# Reading an antibody interface with a DUF2795 protein

The target is a DUF2795 domain-containing protein from Actinomycetaceae, or possibly one domain of it: MREIYEQLAKGLFPIADQVRDDGESGLEELEYLYKYDPAAAISSASDTLINHDVKLPDHLYELFKQVGQPGDYLDEDFADLEEIYLRQ

The starting binder is an antibody Fv: VH: QVQLQQSGPRLVRPSQTLSLTCAISGDSVSSSLVIWSWIRQSPSRGLEWLGRTLYANKWRNEYAVSVKSRITVNPDTSRNQFTLQLNSVTPEDTALYYCARFNIQDDDDDREYWGQGTLVTVSS VL: QSALTQPASVSGSPGQSITISCTGTSSDVGEDYEVTWYQQHPDKAPKVLLYYNSRRASGVSSRFSGSKSGNTASLTISGLQAEDQADYHCSSWVNFSEWVFGGGTKLTVL

The two are predicted to dock like this:
């Protein structure tokens, strides 16, 4: 799980930083938060992608799926990201 | 010059709810990436983290497994404070309670402040 | 049980050096952890002595130093003085936002 979170953060945080508004967490803030709460940092970056309707790249979708199952901390974040990802 | 001022009752009866308040000056409870925690200290358990609230795009709470079923930590932006509620207390909840601030973004010694402590006795 | 293990007590004479250890579990401690050390006098809140394993807080004497090797952090007090008699705690923020403390060490200056 720790390695999956690290790979998610590495891919997800730059995307969130690129698309964010000024009121949303930037890359440095996400990296600081990750040190103390990896799941909350991933959730915060996910919220930014969700707010901007940004589709996950395929490899991040597959990683997130592993940690976003029902009952996991990130399950609601993944459900929202999956809806965006699956739109045709 | 962040200061944390605690208040709340010193005596609580078994089965009741323990409620404590931590008033903040020199910072905002809604400051991004600041961890607001409750810790308690007893002779038998030492220092024991209970839980915290954190603002990062939204409010995010985490609680220690030992109290997770009974604890709530709430921020109050209008009063610039955060509270502890611990339900269904027993004499084993007798302890000295502290609130604490930890700013994730600071990398110097100004990032951690503790309140003065509140001794709470749970007894009939 | 504390997540971090400290000796329950240590003692020393004025002028000597003493070391207090803080050992984590094999799953919770390593180079990714940043240990904070606290001094606590009776009826006072814990006061930060060292953070980031070895960095002294403002106003803390250079007699206090810290190190970390493997899963063990160490606080060393050199030139021991009577006012150093206190309780000493270590803490670490671990993955998944847990704040863990050592059991505490009572230092007696004889």
């Amino acid at each position: 799980m720790r390695e999956i979170y690290e790979q998610l953060a590495k891919g997800l945080f730059p995307i969130a930083d690129q698309v964010r508004d000024d009121g949303e967490s930037g890359l440095e803030e996400l990296e600081y938060l990750y040190k103390y709460d990896p799941a909350a940092a991933i959730s915060s970056a996910s919220d930014t992608l969700i707010n901007h309707d940004v589709k996950l790249p395929d490899h991040l979708y597959e990683l997130f799926k592993q940690v976003g199952q029902p009952g996991d901390y990130l399950d609601e974040d993944f459900a929202d990201l999956e809806e965006i990802y699956l739109r045709q | 010059q962040v200061q944390l001022q605690q208040s709340g009752p010193r005596l609580v009866r078994p089965s009741q709810t323990l409620s404590l308040t931590c008033a903040i000056s020199g910072d905002s409870v809604s400051s991004s990436l600041v961890i607001w925690s409750w810790i308690r200290q007893s002779p038998s358990r030492g220092l024991e983290w209970l839980g915290r609230t954190l603002y990062a795009n939204k409010w995010r709470n985490e609680y220690a497994v030992s109290v997770k079923s009974r604890i709530t930590v709430n921020p109050d932006t209008s009063r610039n404070q955060f509270t502890l509620q611990l339900n269904s207390v027993t004499p084993e909840d007798t302890a000295l309670y502290y609130c604490a601030r930890f700013n994730i973004q600071d990398d110097d010694d100004d990032r951690e402040y503790w309140g003065q402590g509140t001794l709470v006795t749970v007894s009939s | 049980q504390s997540a971090l293990t400290q000796p329950a007590s240590v003692s020393g004479s004025p002028g000597q050096s003493i070391t207090i250890s803080c050992t984590g579990t094999s799953s919770d401690v390593g180079e990714d952890y940043e240990v904070t050390w606290y001094q606590q006098h009776p009826d006072k809140a814990p006061k930060v002595l060292l953070y980031y394993n070895s960095r002294r807080a403002s106003g803390v004497s250079s007699r206090f130093s810290g190190s970390k090797s493997g899963n063990t952090a160490s606080l060393t007090i050199s030139g021991l003085q009577a006012e150093d008699q206190a309780d000493y705690h270590c803490s670490s923020w671990v993955n998944f936002s847990e704040w863990v403390f050592g059991g505490g060490t009572k230092l007696t200056v004889l």

The site is mostly helical. The heavy chain rests against target Tyr32, Leu33 and Tyr36 and forms salt bridges with target Asp37 and Asp47. The light chain shares target Tyr36 and reaches target Arg2, Tyr5 and Lys35.

Residues are numbered sequentially along each chain, without a standard antibody scheme. Every structure and binding outcome here is computed rather than measured.

## 1. Light-chain Phe96Leu

Light-chain Phe96Leu leaves predicted binding about the same. In CDR-L3, the phenylalanine lies against target Tyr5, and leucine keeps that contact while also reaching target Pro38. An aromatic ring seems unnecessary here, but leucine offers no advantage, so the starting design stays.

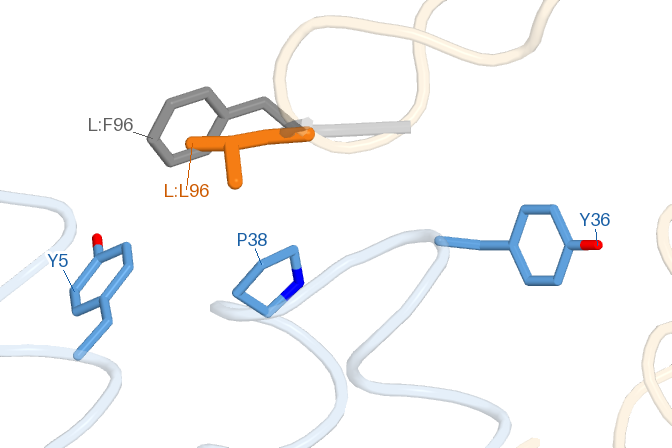
Light-chain Phe96Leu, with the old side chain in gray, the new one in orange, and target Tyr5, Tyr36 and Pro38 in blue. Only one of the repeated predictions is pictured each time, with dashes for its possible hydrogen bonds; some don't hold up in repeat predictions, and the text doesn't count them.

## 2. Heavy-chain Asn57Leu

With heavy-chain Asn57Leu, the modelled interaction gets weaker. This CDR-H2 asparagine hydrogen-bonds to target Ser25 and Ser44, including the latter's backbone. Leucine cannot be placed reliably, but its side chain has no way to make those bonds, which is the likely cost. Asparagine is retained.

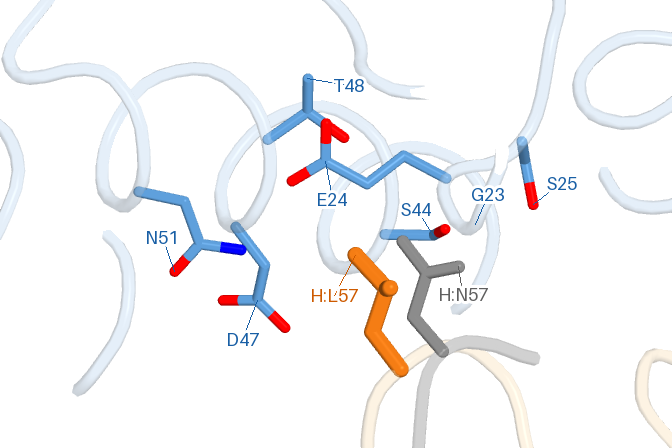
Heavy-chain Asn57Leu, with target residues including Ser25, Ser44 and Thr48.

## 3. Light-chain Phe96Val

Light-chain Phe96Val makes no appreciable difference to predicted binding and is set aside. Valine gives up the packing against target Tyr5 and only grazes target Asp37 and Pro38, while light-chain Ser97 gains a hydrogen bond to that aspartate. Taken with the leucine result, this suggests that little depends on a large side chain here.

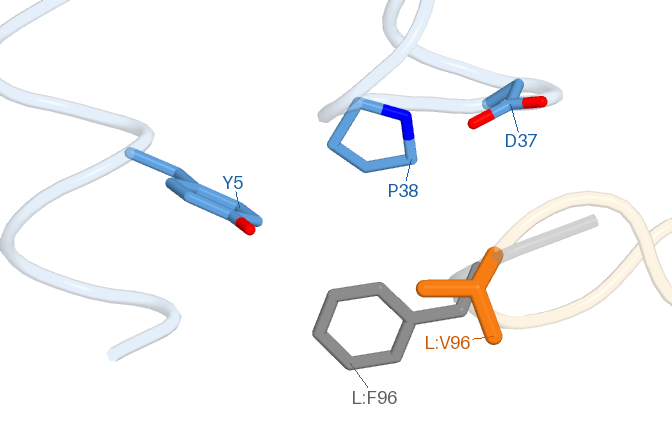
Light-chain Phe96Val beside target Tyr5, Asp37 and Pro38.

## 4. Heavy-chain Ala56Leu

Heavy-chain Ala56Leu is predicted to diminish binding sharply, so alanine stays. This CDR-H2 residue makes only glancing contact with target Leu33 and Ser44, which might look like room to grow. The leucine's position is uncertain, but a reasonable inference is that the space accepts a methyl group and cannot take a bulky, branched chain.

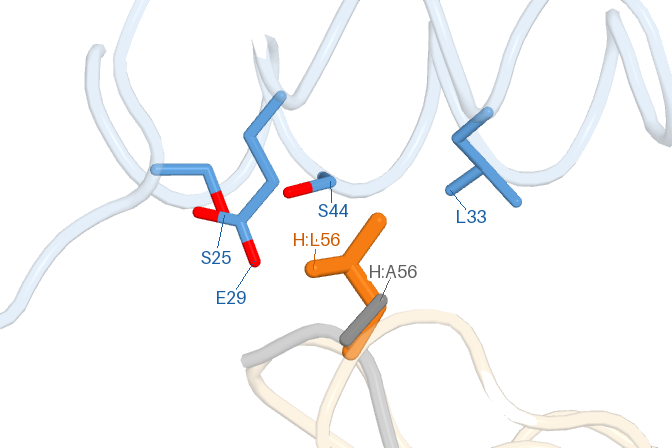
Heavy-chain Ala56Leu with target Ser25, Glu29, Leu33 and Ser44.

## 5. Heavy-chain Leu33Glu

Heavy-chain Leu33Glu makes the modelled interaction much weaker and is dropped. The CDR-H1 leucine sits against target Glu29 and Leu33. There is no dependable geometry for glutamate, though it would presumably bring a negative charge beside another carboxylate and a hydrophobic side chain, both poor neighbours for it.

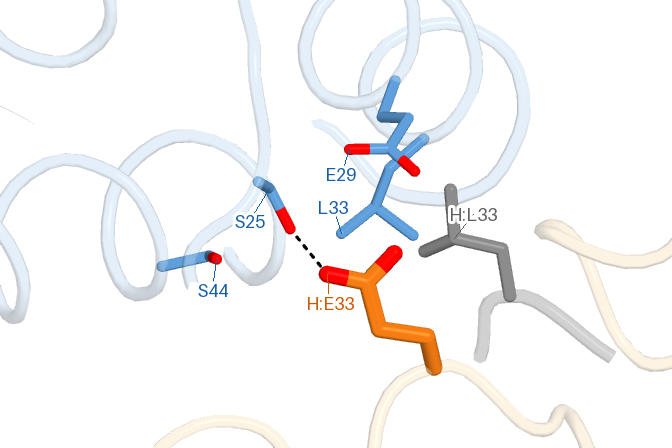
Heavy-chain Leu33Glu with target Ser25, Glu29, Leu33 and Ser44.

## 6. Light-chain Asn95Phe

Light-chain Asn95Phe is predicted to boost binding. Where the CDR-L3 asparagine merely brushes target Arg2, phenylalanine settles against target Arg2, Tyr5 and Pro38. Two rings and an arginine's long side chain offer a good surface for an aromatic group, which probably explains the gain.

Nearby, light-chain Ser97 gains a hydrogen bond to target Asp37, while light-chain Glu34 and Phe96 lose their packing against target Lys35 and Tyr5, respectively. This becomes the best design so far.

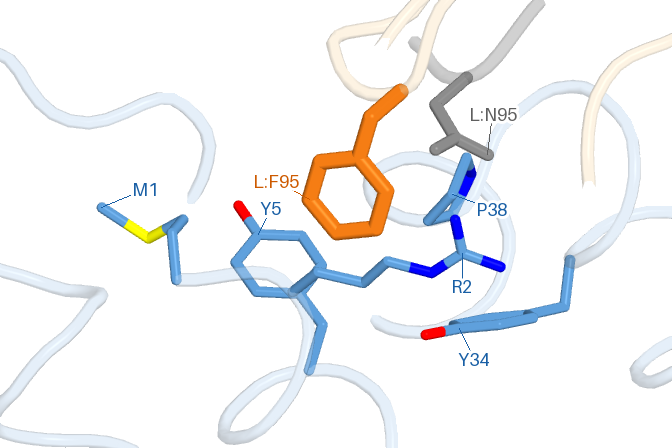
Light-chain Asn95Phe, with target residues including Arg2, Tyr5 and Pro38.

## 7. Light-chain Ser97Val

After light-chain Ser97Val, predicted binding is essentially unchanged. This CDR-L3 position trades its hydrogen bond to target Asp37 for simple packing against the same residue, and heavy-chain Ser32 picks up a hydrogen bond to target Glu29. The light-chain hydroxyl appears dispensable, but the mutation is not kept.

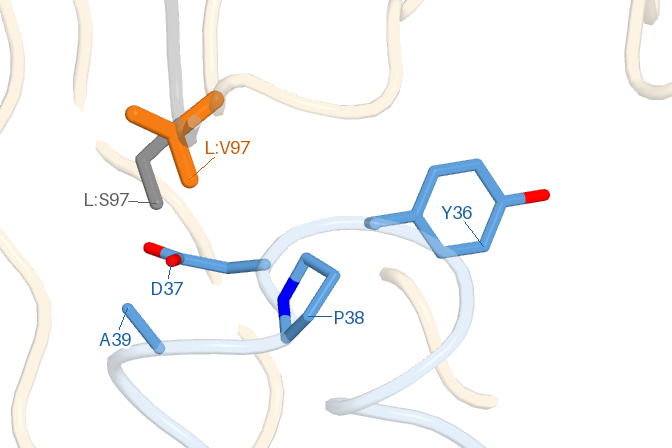
Light-chain Ser97Val alongside target Tyr36, Asp37, Pro38 and Ala39.

## 8. Heavy-chain Leu33Val

With heavy-chain Leu33Val, the modelled interaction holds steady. The shorter side chain still meets target Glu29 but no longer reaches target Leu33. Two new contacts may compensate: heavy-chain Ser32 hydrogen-bonds to target Glu29, and heavy-chain Gln105 leans on target Tyr32. Set beside the glutamate trial, this suggests that nonpolar character matters more than exact size. Leucine remains.

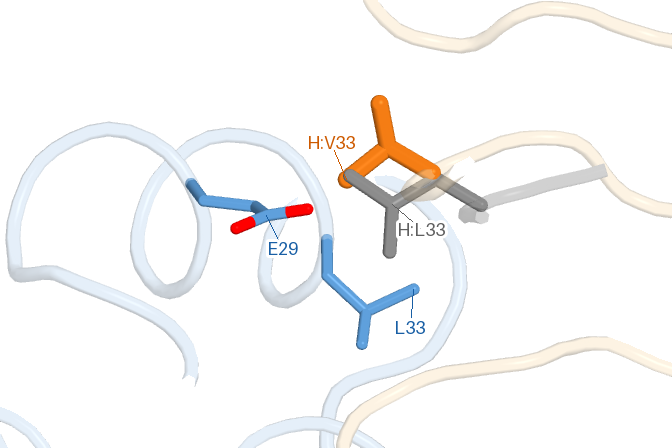
Heavy-chain Leu33Val with target Glu29 and Leu33.

## 9. Light-chain Ser97Lys

Light-chain Ser97Lys is predicted to be roughly neutral for binding and is not carried forward. The hydrogen bond to target Asp37 disappears, and lysine finds no lasting partner despite that nearby negative charge. Light-chain Phe96 regains its contact with target Tyr5. Putting opposite charges near each other does not guarantee a salt bridge.

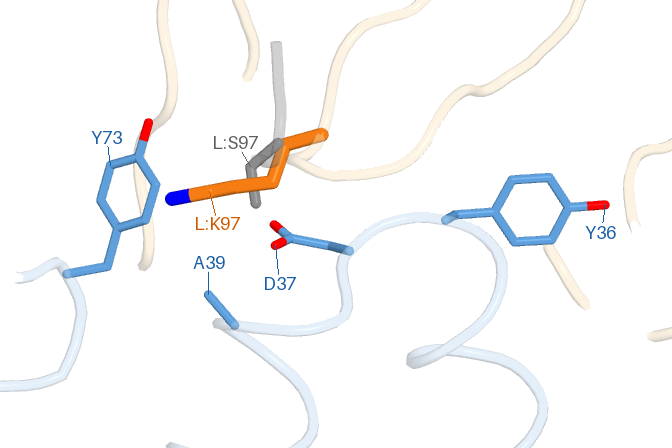
Light-chain Ser97Lys with target Tyr36, Asp37, Ala39 and Tyr73.

## 10. Light-chain Phe95Lys

Light-chain Phe95Lys weakens the modelled interaction. The ring's packing against target Arg2, Tyr5 and Pro38 gives way to marginal contacts with target Glu6, Tyr34 and Lys35, and light-chain Ser97 loses its bond to target Asp37. Light-chain Glu34 and Phe96 gain packing against target Lys35 and Pro38, respectively, but apparently too little to replace the ring. Phenylalanine stays.

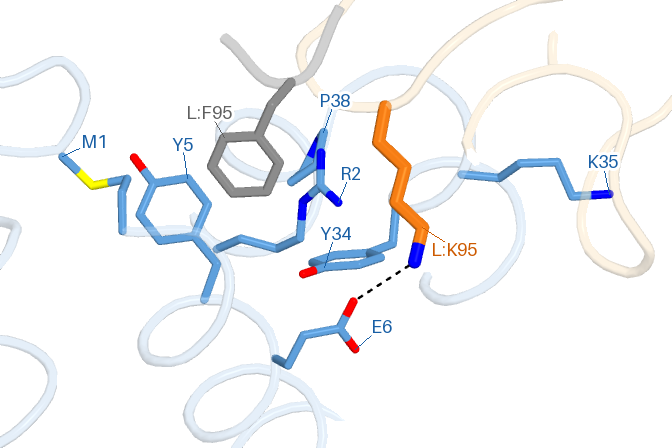
Light-chain Phe95Lys, with target residues including Arg2, Tyr5, Glu6, Lys35 and Pro38.

## 11. Heavy-chain Ile104Phe

Heavy-chain Ile104Phe leaves predicted binding about level with the best design so far. At this CDR-H3 position, both side chains cover target Tyr32, Leu33 and Tyr36. Heavy-chain Ser32 also gains a hydrogen bond to target Glu29. The patch seems to tolerate a larger hydrophobic group without rewarding it, and isoleucine is retained.

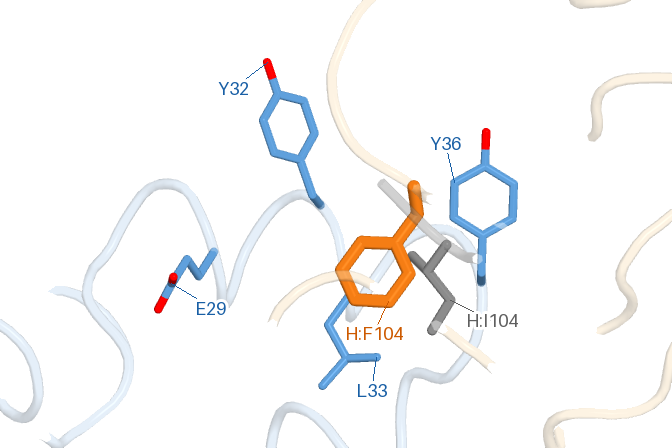
Heavy-chain Ile104Phe with target Glu29, Tyr32, Leu33 and Tyr36.

## 12. Heavy-chain Ile104Gln

Heavy-chain Ile104Gln is predicted to diminish binding and is discarded. Glutamine still lies against target Tyr32 and Tyr36 but loses target Leu33, which both isoleucine and phenylalanine reach. A polar amide is probably a poor cover for this hydrophobic part of the helix.

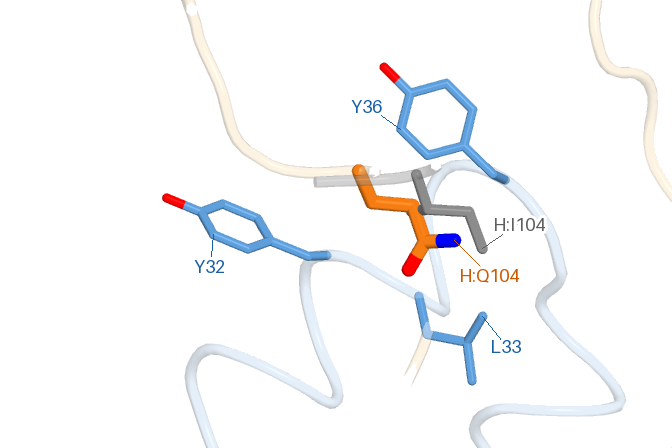
Heavy-chain Ile104Gln beside target Tyr32, Leu33 and Tyr36.

## 13. Heavy-chain Lys58Arg

With heavy-chain Lys58Arg, the modelled interaction gets stronger. The CDR-H2 lysine rests against target Asp47 and forms a salt bridge with it. Arginine keeps that bridge, adds another to target Asp77 and hydrogen-bonds to target Ser43. Since the charge is unchanged, the gain likely comes from the broad guanidinium group engaging several partners at once. The mutation is carried forward.

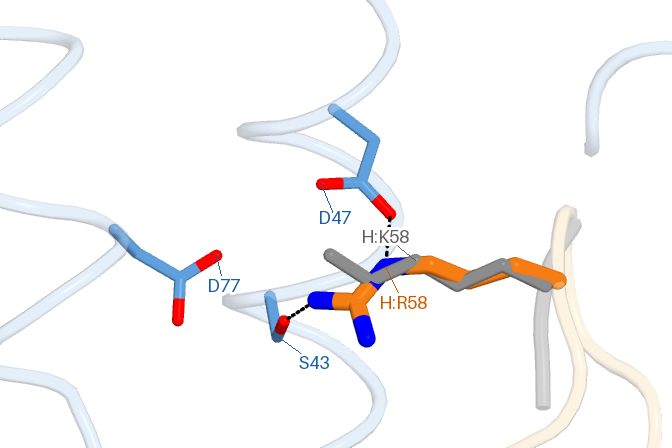
Heavy-chain Lys58Arg with target Ser43, Asp47 and Asp77.

## 14. Light-chain Asp32Glu

Light-chain Asp32Glu has little effect on predicted binding. The CDR-L1 aspartate forms a salt bridge with target Arg2, whereas glutamate loses it and sits near the like charge of target Glu6. That looks unfavorable, so the contacts do not explain the neutral result. Aspartate stays.

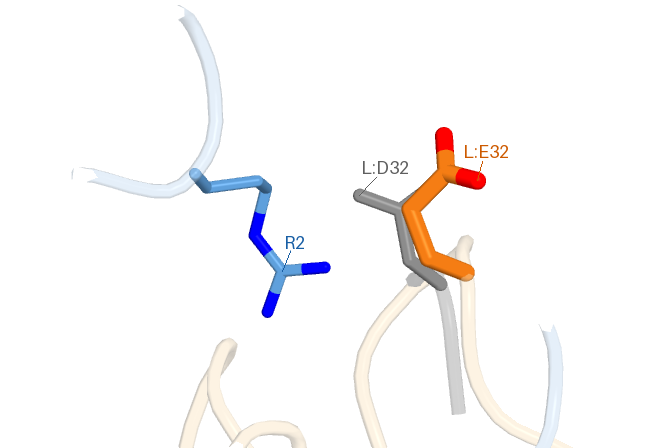
Light-chain Asp32Glu with target Arg2.

## 15. Heavy-chain Ile104Met/Gln105Arg

Together, heavy-chain Ile104Met/Gln105Arg are predicted to boost binding. Methionine keeps target Leu33 and Tyr36 but releases target Tyr32. Arginine lies against Tyr32 as glutamine does, and heavy-chain Leu33 now reaches it too. Meanwhile, heavy-chain Asn57 loses a hydrogen bond to target Ser25, and heavy-chain Arg60 loses its packing against target Ser44.

A flexible hydrophobic chain and an added positive charge could each suit this patch on an acidic target, but neither mutation is tested alone, so neither can take the credit. Both enter the best design so far.

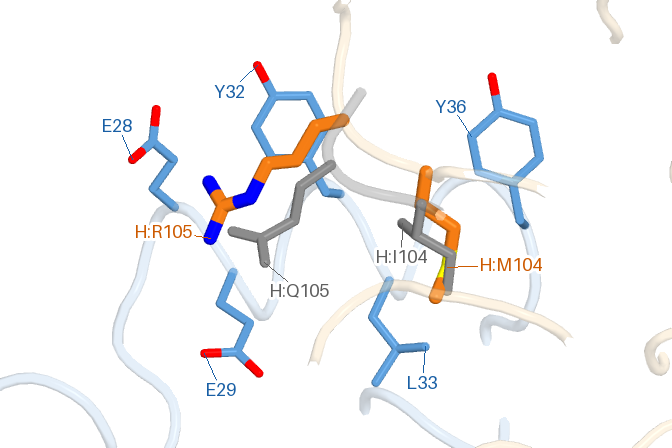
Heavy-chain Ile104Met/Gln105Arg with target Glu28, Glu29, Tyr32, Leu33 and Tyr36.

## 16. Light-chain Ser97Gly

Light-chain Ser97Gly strengthens the modelled interaction and is kept. Glycine gives up the hydrogen bond to target Asp37 and only skims that residue and target Tyr36, while heavy-chain Arg60 recovers its packing against target Ser44. These contacts hardly account for the gain. Since valine and lysine are neutral here in an earlier background, glycine's backbone freedom or small size may help the loop settle.

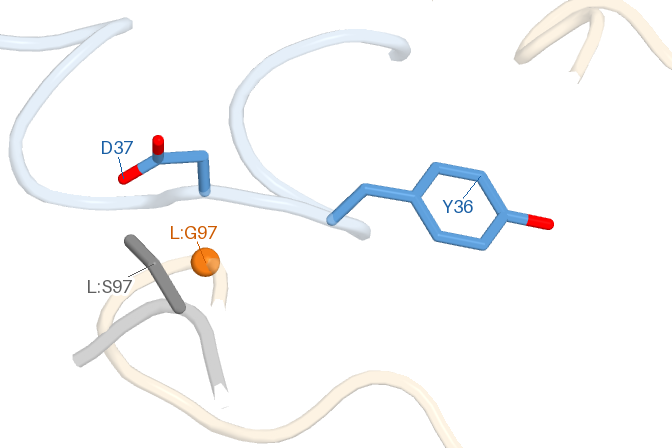
Light-chain Ser97Gly beside target Tyr36 and Asp37.

## The resulting design

The best design overall carries heavy-chain Lys58Arg/Ile104Met/Gln105Arg and light-chain Asn95Phe/Ser97Gly: VH: QVQLQQSGPRLVRPSQTLSLTCAISGDSVSSSLVIWSWIRQSPSRGLEWLGRTLYANRWRNEYAVSVKSRITVNPDTSRNQFTLQLNSVTPEDTALYYCARFNMRDDDDDREYWGQGTLVTVSS VL: QSALTQPASVSGSPGQSITISCTGTSSDVGEDYEVTWYQQHPDKAPKVLLYYNSRRASGVSSRFSGSKSGNTASLTISGLQAEDQADYHCSSWVFFGEWVFGGGTKLTVL

Its modelled interaction is much stronger than that of the starting design, and the interface is predicted with confidence. In this final model, heavy-chain Arg105 forms a salt bridge with target Glu29.

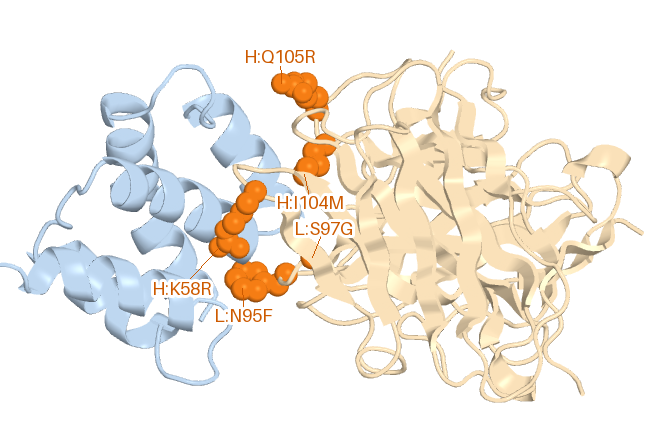
The final complex, with the target in pale blue, the binder in pale orange and side chains that differ from the start as orange spheres.

## What this target wants from a binder

The predictions favor hydrophobic cover over target Tyr32, Leu33 and Tyr36, supplied by heavy-chain positions 33, 54, 102 and 104 and light-chain Trp93. They also favor phenylalanine at light-chain 95, against target Arg2, Tyr5 and Pro38. Next to it, light-chain 96 accepts several nonpolar side chains, and light-chain 97 does best as glycine.

Around this core, the favored design meets the target's acids with arginines: heavy-chain Arg58 spans target Asp47 and Asp77, while heavy-chain Arg52, Arg60 and Arg105 pair with target Asp37, Asp47 and Glu29, respectively. Heavy-chain 57 appears to need hydrogen bonding, and heavy-chain 56 a small side chain.

The models argue against leucine at heavy-chain 56 or 57, and against charged or polar replacements at the hydrophobic contacts, specifically glutamate at heavy-chain 33, glutamine at heavy-chain 104 and lysine at light-chain 95.